# Fitting a nanobody to protein S100

This site on the amniote protein S100 poses a problem of mixed chemistry. Its helices and loops present aromatic, aliphatic and sulfur-containing side chains alongside polar and charged ones, so a binder must cover oily surface without stranding polar groups away from water.

Target sequence: MTSPLEKALDAMVSTFHKYSGKEGDKFKLNKSELKELLTRELPSFLGKKTDEAALQKLMSNLDNNKDNEVDFQEYSVFLACIAMMCNDFFEGFPDKQPRKK

Starting nanobody (VHH): QVKLQESGGGLVQPGESLTLSCAVSVRIDDLPILGWYRQAPGKQREMVASIYRDVLVLYLDSVKGRFTVSRDNTKNTVKLQMNSLKPEDTAIYYCNAIEERGYRLTRYWGQGTQVTVSS

Predicted structure:
Amino acid sequence: MTSPLEKALDAMVSTFHKYSGKEGDKFKLNKSELKELLTRELPSFLGKKTDEAALQKLMSNLDNNKDNEVDFQEYSVFLACIAMMCNDFFEGFPDKQPRKK
Amino acid sequence: QVKLQESGGGLVQPGESLTLSCAVSVRIDDLPILGWYRQAPGKQREMVASIYRDVLVLYLDSVKGRFTVSRDNTKNTVKLQMNSLKPEDTAIYYCNAIEERGYRLTRYWGQGTQVTVSS
Repeated sequence: MTSPLEKALDAMVSTFHKYSGKEGDKFKLNKSELKELLTRELPSFLGKKTDEAALQKLMSNLDNNKDNEVDFQEYSVFLACIAMMCNDFFEGFPDKQPRKK
Repeated sequence: QVKLQESGGGLVQPGESLTLSCAVSVRIDDLPILGWYRQAPGKQREMVASIYRDVLVLYLDSVKGRFTVSRDNTKNTVKLQMNSLKPEDTAIYYCNAIEERGYRLTRYWGQGTQVTVSS
């Protein structure tokens, strides 16, 4: 039985390739693939106003090497940012909260 | 270094609104995460709202529907609109930013602004 953390890592990696493999460079996400990934896999996290301008700005900010696509490293940093946001809500200010109360 | 300066705090009555603003010393386009935390007397600091690049937002359950976090990229500020304020919202509110440099994530804090809701 695969542990929950191992399942989460597998889901992270497989999700990237599910969307990056659709067109163009099969190992990078273009804008359309990124939009589909966010809409389908992170719908509860999307703000009220997710338009094309916001997505283009996100693409530009994730695209550190300026090739107009998001590679796995950039995607991984993006997910780390989201996890930090989730963790802050989970425990408040984590270094001062007891683990079980 | 990223410097953050909060403003807009004050004393209000229950049910009233306040808008907090945080001026940022670098372009906020370069900061993936901006957010607001608060700390009430005798309590731990807690996250109130966070926004990732104008796309993803998270709120503390007790403020959801009452508070709205937003970025103003033109004025280079992050704002917290606080509506229907309650005495339990009384706290020092801190602006927070996460800077991404390569693959390092660094957290920066503002000095805080006091919000007091009369009981």

All structures and binding outcomes here are computed rather than measured. Numbering runs sequentially along each chain, not by an antibody scheme. Residues belong to the binder unless identified as the target's, and CDR1, CDR2 and CDR3 are its binding loops. Each mutant is made from, and compared with, the best design so far, and only improvements are carried forward.

## Leu58Asn and Tyr59Phe

Problem: In CDR2, Leu58 rests against target Phe45, Met85, Cys86 and Phe89, while Tyr59 grazes target Phe89. Can I order Leu58Asn with Tyr59Phe without worrying about losing binding?

Solution: No, binding is predicted to drop. No reliable bound arrangement emerges, so the new contacts are unknown. A polar amide in an oily patch is the likelier culprit, though neither substitution is tested alone.

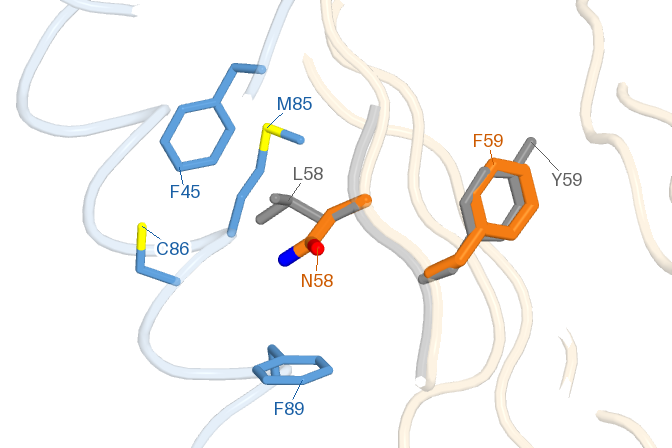
Leu58Asn and Tyr59Phe, with old side chains in gray, new ones in orange, and target Phe45, Met85, Cys86 and Phe89 in blue. Throughout, dashed lines are the polar contacts of just the one model drawn; the discussion ignores those that don't recur across predictions.

## Asp29Val and Arg107Asn

Problem: Asp29 in CDR1 has no consistent partner, while Arg107 in CDR3 forms a salt bridge with target Asp88. Is the effect of Asp29Val with Arg107Asn on affinity positive, negative, or null?

Solution: Negative, in the prediction. The binder cannot be placed with confidence. Neutral asparagine cannot form the salt bridge, which may explain the loss.

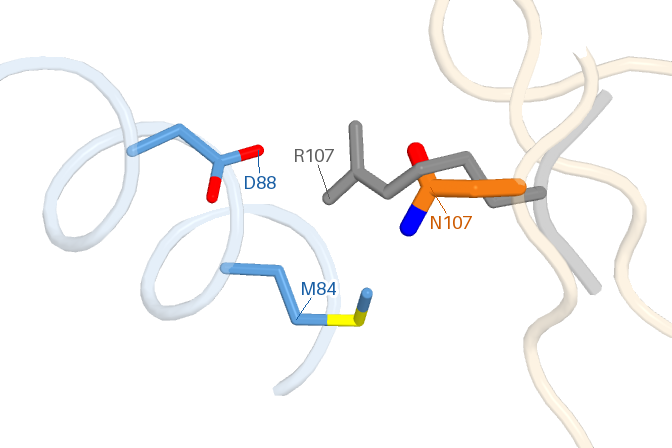
Arg107Asn beside target Met84 and Asp88.

## Asp54Trp and Leu58Met

Problem: Asp54 in CDR2 brushes target Lys57, and Leu58 covers the patch around target Phe45 and Met85. Does Asp54Trp with Leu58Met weaken binding?

Solution: No, predicted binding looks about the same. Met58 keeps leucine's partners and Trp54 only skims target Ala54, while framework Arg45 loses its packing against target Phe93. Flexible, nonpolar methionine seems an adequate stand-in.

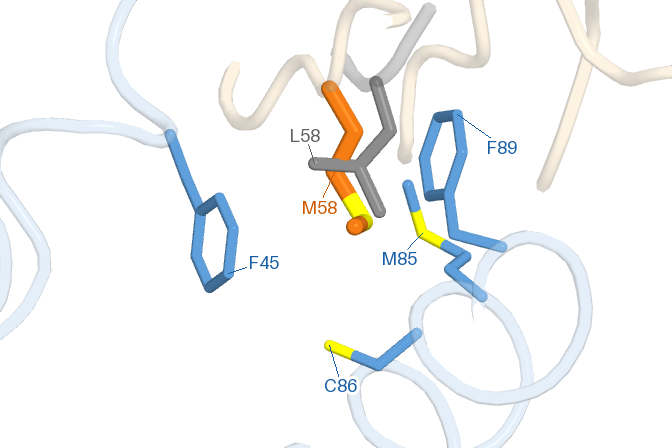
Leu58Met among target Phe45, Met85, Cys86 and Phe89.

## Tyr52Lys and Arg53Tyr

Problem: In CDR2, Tyr52 nestles among target Leu58, Phe78, Cys81, Ile82 and Met85, and Arg53 lies against target Leu58 and Asn61. What is the expected affinity change for Tyr52Lys with Arg53Tyr?

Solution: A decrease is expected, with no dependable structure to inspect. Trading an aromatic ring for a charge in such nonpolar surroundings is probably costly.

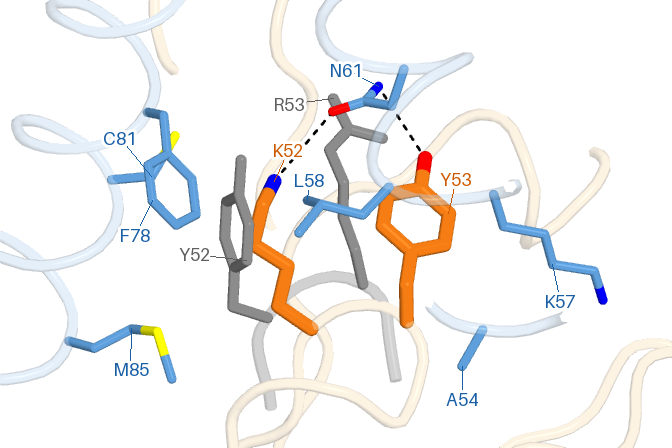
Tyr52Lys and Arg53Tyr near target Leu58, Asn61, Phe78, Cys81 and Met85.

## Asp54Arg and Tyr103Phe

Problem: Asp54 lightly contacts target Lys57, and Tyr103 in CDR3 hydrogen-bonds to target Gln73. Can I order Asp54Arg with Tyr103Phe without losing binding?

Solution: Yes, predicted binding holds steady. Phe103 shifts to target Val77, Arg54 sits against the like-charged target Lys57, and Arg45 loses its backbone hydrogen bond and packing with target Phe93. The tyrosine's hydrogen bond appears dispensable.

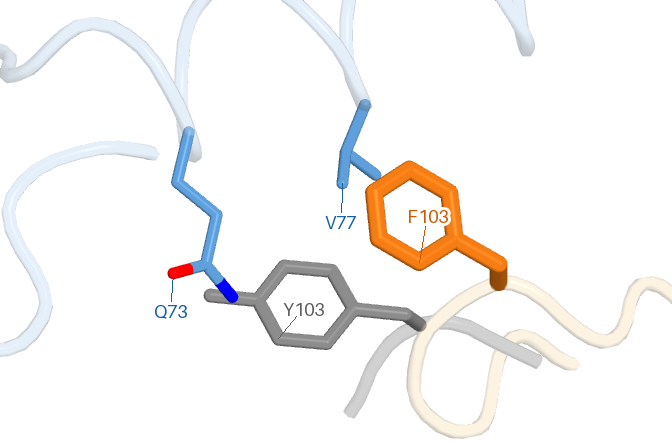
Tyr103Phe with target Gln73 and Val77.

## Leu56Ile and Val57Glu

Problem: In CDR2, Leu56 meets target Phe45, Leu46, Phe78 and Ile82, while Val57 shares a backbone hydrogen bond with target Phe45. Is the effect of Leu56Ile with Val57Glu on affinity positive, negative, or null?

Solution: Positive, as modelled, and this mutant becomes the best design so far. Ile56 keeps its predecessor's partners except target Leu46. Glu57 retains the backbone bond and leans on target Gly47, and the backbone of Val55 gains a hydrogen bond to target Thr50. Some contacts elsewhere lapse, including Arg45's backbone bond to target Phe93. CDR2 may sit better along the target loop, but either substitution could be responsible.

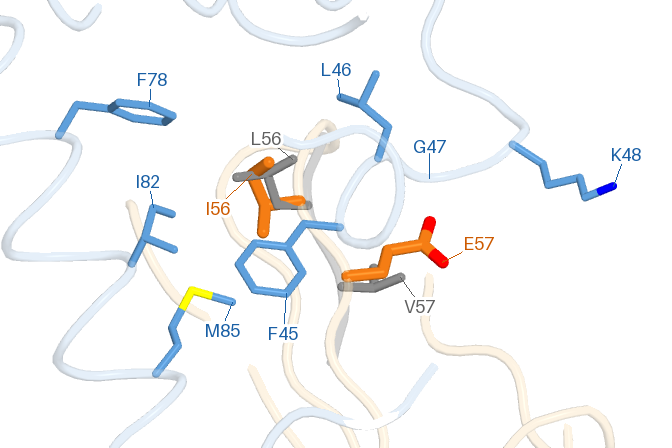
Leu56Ile and Val57Glu alongside target Phe45, Leu46, Gly47, Phe78 and Ile82.

## Arg53Leu and Glu100Leu

Problem: Arg53 now rests on target Asn61, and Glu100 in CDR3 just reaches target Val77. Does Arg53Leu with Glu100Leu weaken binding?

Solution: No, it strengthens predicted binding, and both substitutions are kept. Leu53 lies against target Lys57, Leu58 and Asn61, while Leu100 grazes target Val77 and Cys81. Tyr52 gains a hydrogen bond to target Asn61 but leaves target Ile82, and Val55's bond to target Thr50 lapses. Leu53 plausibly adds nonpolar packing while removing a positive charge near the target lysine.

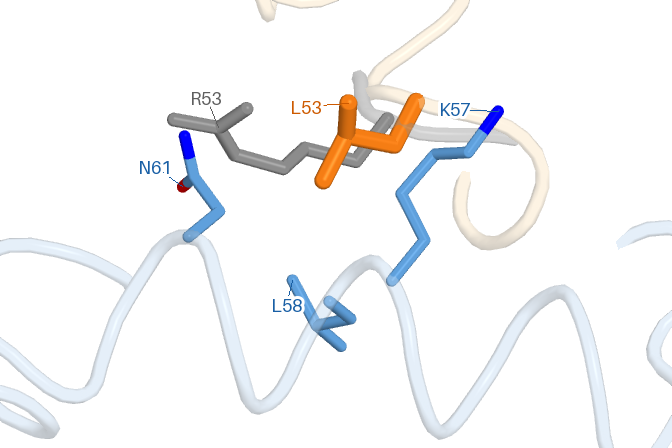
Arg53Leu beside target Lys57, Leu58 and Asn61.

## Val55Trp and Glu57Ala

Problem: Val55 in CDR2 contacts target Thr50, Ala54 and Leu58 and shares a backbone hydrogen bond with target Gly47, which Glu57 also touches. What is the expected affinity change for Val55Trp with Glu57Ala?

Solution: A predicted decrease. Trp55 additionally reaches target Leu38, Leu46 and Leu55, and Ala57 keeps the backbone bond to target Phe45, but the links to target Gly47 disappear. Extra bulk may not repay a poorer fit to the loop.

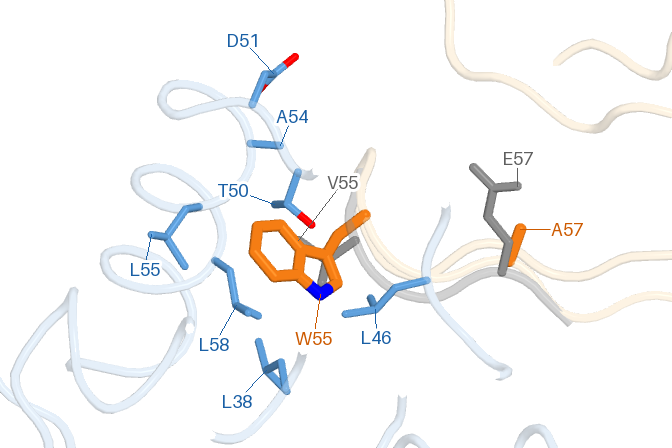
Val55Trp and Glu57Ala with target Leu38, Leu46, Thr50, Ala54, Leu55 and Leu58.

## Asp54Trp and Leu58Ile

Problem: Asp54 skims target Lys49, Thr50, Ala54 and Lys57, while Leu58 covers target Phe45, Met85, Cys86 and Phe89. Can I order Asp54Trp with Leu58Ile without risking binding?

Solution: No, binding is expected to fall. The binder docks differently, with Trp54 on target Asn61 and Leu62, and Ile58 holding only target Phe89. Since Trp54 is tolerated alongside Met58, isoleucine's branching near the backbone is suspect, although that comparison involves an earlier design.

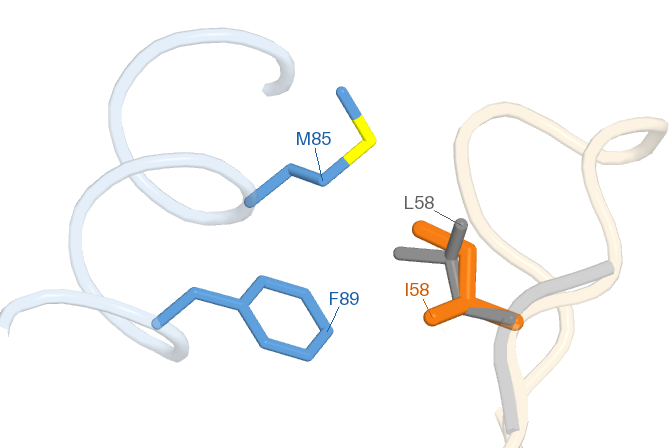
Leu58Ile with target Met85 and Phe89, the old binder superimposed on the new pose.

## Ile51Thr and Leu105Glu

Problem: Ile51 in CDR2 brushes target Met85, and Leu105 in CDR3 rests on target Met84. Is the effect of Ile51Thr with Leu105Glu on affinity positive, negative, or null?

Solution: The computed effect is positive, making this the best design so far. Thr51 and Glu105 only graze those same methionines. Tyr52 settles against target Asn61, while Ile33 in CDR1 leaves target Cys81. These contacts do not clearly explain the gain.

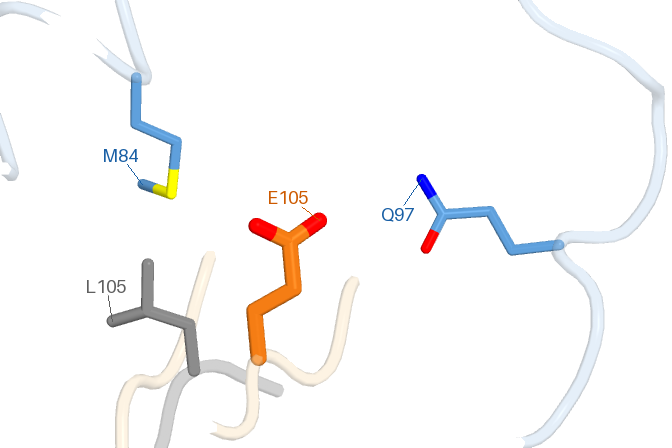
Leu105Glu near target Met84 and Gln97.

## Ile56Val and Tyr59Arg

Problem: Ile56 sits among target Phe45, Phe78 and Ile82, and Tyr59 just reaches target Phe89. Does Ile56Val with Tyr59Arg weaken binding?

Solution: Yes, it is predicted to. Val56 loses target Phe45 and Glu57 loses target Gly47, though Glu105 closes on target Met84. Arg59 stays peripheral. Valine may be too short to fill this hydrophobic space.

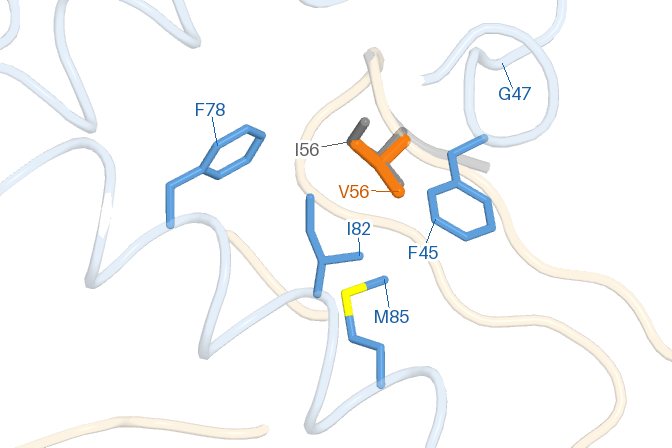
Ile56Val among target Phe45, Gly47, Phe78, Ile82 and Met85.

## Ile33Leu and Leu53Asp

Problem: Ile33 contacts target Met85, and Leu53 spans target Lys57, Leu58 and Asn61. What is the expected affinity change for Ile33Leu with Leu53Asp?

Solution: Modelled affinity decreases. Leu33 keeps target Met85. Asp53 stays against target Lys57, loses target Leu58 and hydrogen-bonds to target Asn61, which Tyr52 releases. Aspartate may both sacrifice nonpolar packing and compete with the tyrosine, though Leu33 could contribute.

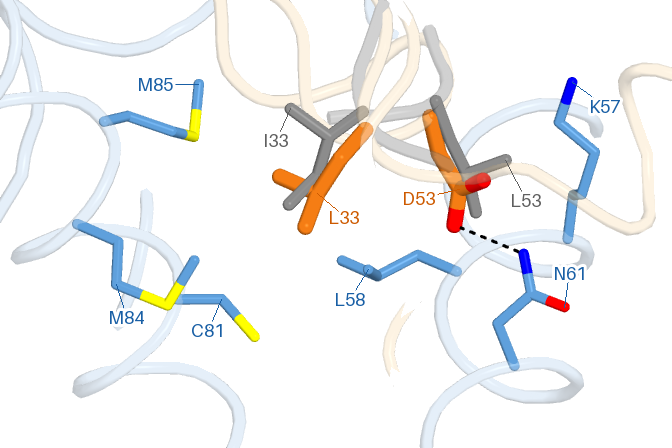
Leu53Asp and Ile33Leu with target Lys57, Leu58, Asn61 and Met85.

## Tyr52Pro and Asp54Phe

Problem: Tyr52 contacts target Leu58, Phe78, Cys81 and Met85 and hydrogen-bonds to target Asn61. Asp54 now forms a salt bridge with target Lys57. Can I order Tyr52Pro with Asp54Phe without worrying about binding?

Solution: No, predicted binding drops sharply. Pro52 retains only target Met85. Phe54 lies against target Lys57 and Asn61 with no charge to offer, and Leu53 exchanges its partners for target Phe78. Losing the ring while constraining the backbone probably disrupts CDR2.

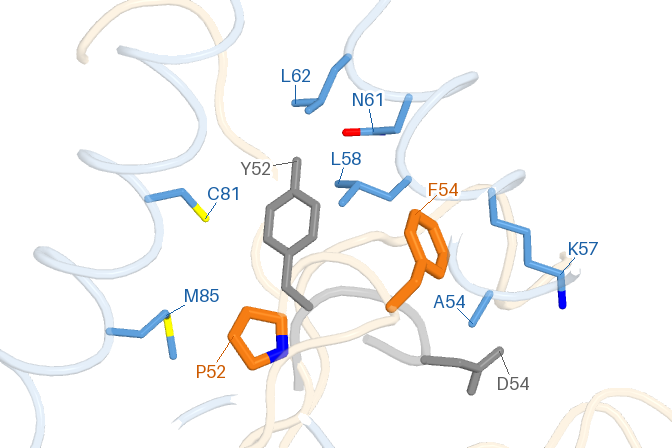
Tyr52Pro and Asp54Phe near target Lys57, Leu58, Asn61, Cys81 and Met85.

## Thr51Ile and Ile56Leu

Problem: Thr51 skims target Met85, and Ile56 meets target Phe45, Phe78 and Ile82. Thr51Ile and Ile56Leu restore the starting residues. Is their effect on affinity positive, negative, or null?

Solution: Negative, by prediction. Ile51 remains marginal, Leu56 regains target Leu46, and Val55 again bonds to target Thr50. However, Asp29 loses packing against target Lys57, as does Tyr52 against target Asn61. A subtle shift in the loops may outweigh the local gains.

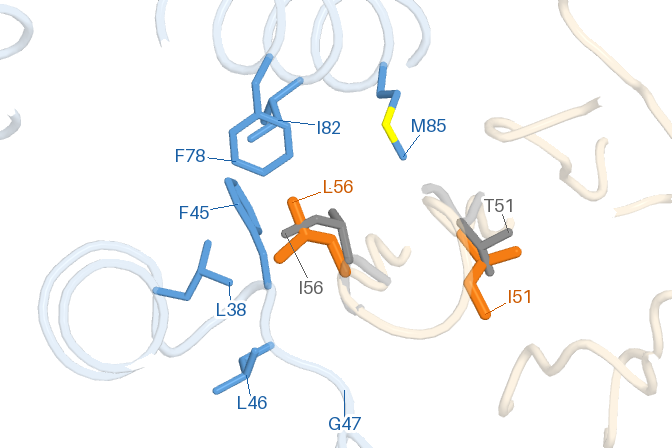
Ile56Leu and Thr51Ile with target Phe45, Leu46, Phe78, Ile82 and Met85.

## Ile33Leu and Thr51Ile

Problem: Ile33 presses against target Met85, which Thr51 only brushes. Does Ile33Leu with Thr51Ile weaken binding?

Solution: Yes, the predicted loss is large. Both new residues keep those contacts, but Tyr52 loses packing against target Leu58 and Asn61, and Asp29 against target Lys57. Similar losses accompany both returns to Ile51, suggesting that threonine helps position other residues, though the contacts hardly explain so large a drop.

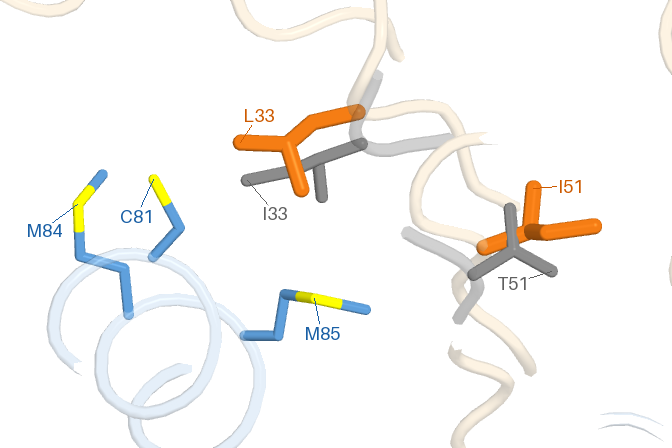
Ile33Leu and Thr51Ile beside target Cys81, Met84 and Met85.

## Tyr52Thr and Arg107Gln

Problem: Tyr52 bridges target Leu58, Asn61, Phe78, Cys81 and Met85. Arg107 pairs with target Asp88 and lies on target Phe93. What is the expected affinity change for Tyr52Thr with Arg107Gln?

Solution: A large decrease is expected. Thr52 scarcely reaches target Phe78, Gln107 finds no lasting partner, and framework Tyr37 loses target Phe93. Lost aromatic packing and lost charge pairing probably both matter.

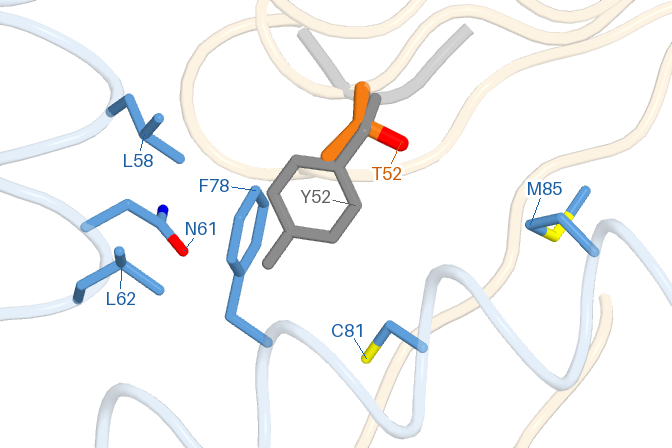
Tyr52Thr among target Leu58, Asn61, Phe78, Cys81 and Met85.

## Asp29Asn and Ile98Leu

Problem: Asp29 now makes a salt bridge with target Lys57, while Ile98 in CDR3 grazes target Met84 and Asp88. Can I order Asp29Asn with Ile98Leu without losing binding?

Solution: Yes, binding is predicted to hold. Asn29 merely brushes the lysine and Leu98 has no regular partner, while Leu100 gains target Cys81 and Glu105 gains target Met84. This salt bridge may be worth little, or the added packing may offset its loss.

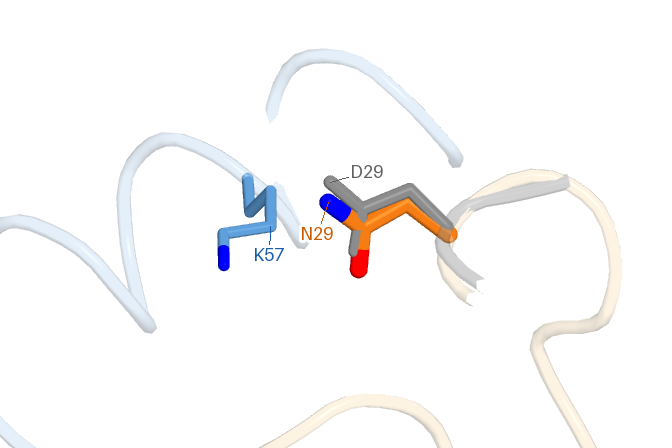
Asp29Asn beside target Lys57.

## Tyr59Ile and Ile98Leu

Problem: Tyr59 makes glancing contact with target Phe89, as Ile98 does with target Met84 and Asp88. Is the effect of Tyr59Ile with Ile98Leu on affinity positive, negative, or null?

Solution: Essentially null, as computed. Ile59 still skims target Phe89 and Leu98 falls out of contact, while other residues add packing on target Cys81 and Met84. Both positions seem peripheral enough to accept these substitutions.

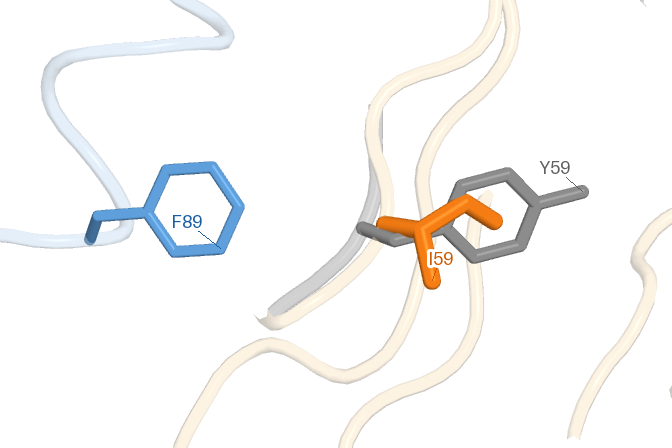
Tyr59Ile near target Phe89.

## Ile33Leu and Leu58Phe

Problem: Ile33 rests on target Met85, and Leu58 on target Phe45, Met85, Cys86 and Phe89. Does Ile33Leu with Leu58Phe weaken binding?

Solution: Yes, modelled binding weakens. Both positions keep their partners, Phe58 adds target Ile82, and Ile56 adds target Met85, so the contacts do not explain the loss. The ring may crowd the patch, or the cost may lie with Leu33, which appears only in mutants that fare worse.

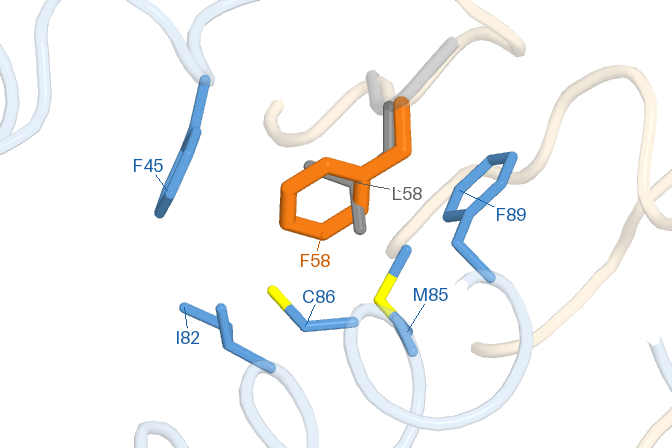
Leu58Phe among target Phe45, Ile82, Met85, Cys86 and Phe89.

## The resulting design

The best design overall combines Ile51Thr, Arg53Leu, Leu56Ile, Val57Glu, Glu100Leu and Leu105Glu. It is predicted to bind far better than the starting nanobody, and its interface is modelled with confidence.

Final sequence: QVKLQESGGGLVQPGESLTLSCAVSVRIDDLPILGWYRQAPGKQREMVASTYLDVIELYLDSVKGRFTVSRDNTKNTVKLQMNSLKPEDTAIYYCNAIELRGYRETRYWGQGTQVTVSS

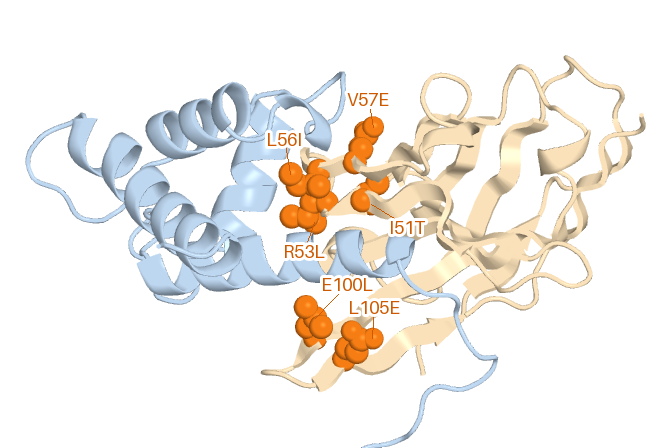
The whole final complex, with the target in pale blue, the binder in pale orange, and side chains that differ from the start as orange spheres.

## What this target wants from a binder

The predictions favor a closely fitted, largely hydrophobic CDR2. Aromatic Tyr52 spans target Leu58, Phe78, Cys81 and Met85 while hydrogen-bonding to target Asn61, with nonpolar Leu53 beside it. Position 56 favors isoleucine against target Phe45, Phe78 and Ile82, and position 58 suits leucine or methionine against target Phe45, Met85, Cys86 and Phe89.

Around this core, the favored design keeps backbone hydrogen bonds from Val55 and Glu57 to target Gly47 and Phe45, and positively charged Arg107 joins Tyr37 at target Asp88. It also keeps Ile33 and the small, polar Thr51, whose role may be indirect. Positions 29, 54, 59, 98 and 103 tolerate at least some change.

The predictions disfavor mutants that remove the ring at 52 or the charge at 107, put aspartate at 53 or tryptophan at 55, shorten 56, or make 58 polar, aromatic or branched near the backbone. Because the substitutions come in pairs, these individual preferences remain inferences. Overall, the models favor side chains that fit while preserving their neighbors' contacts over those that simply touch more of the target.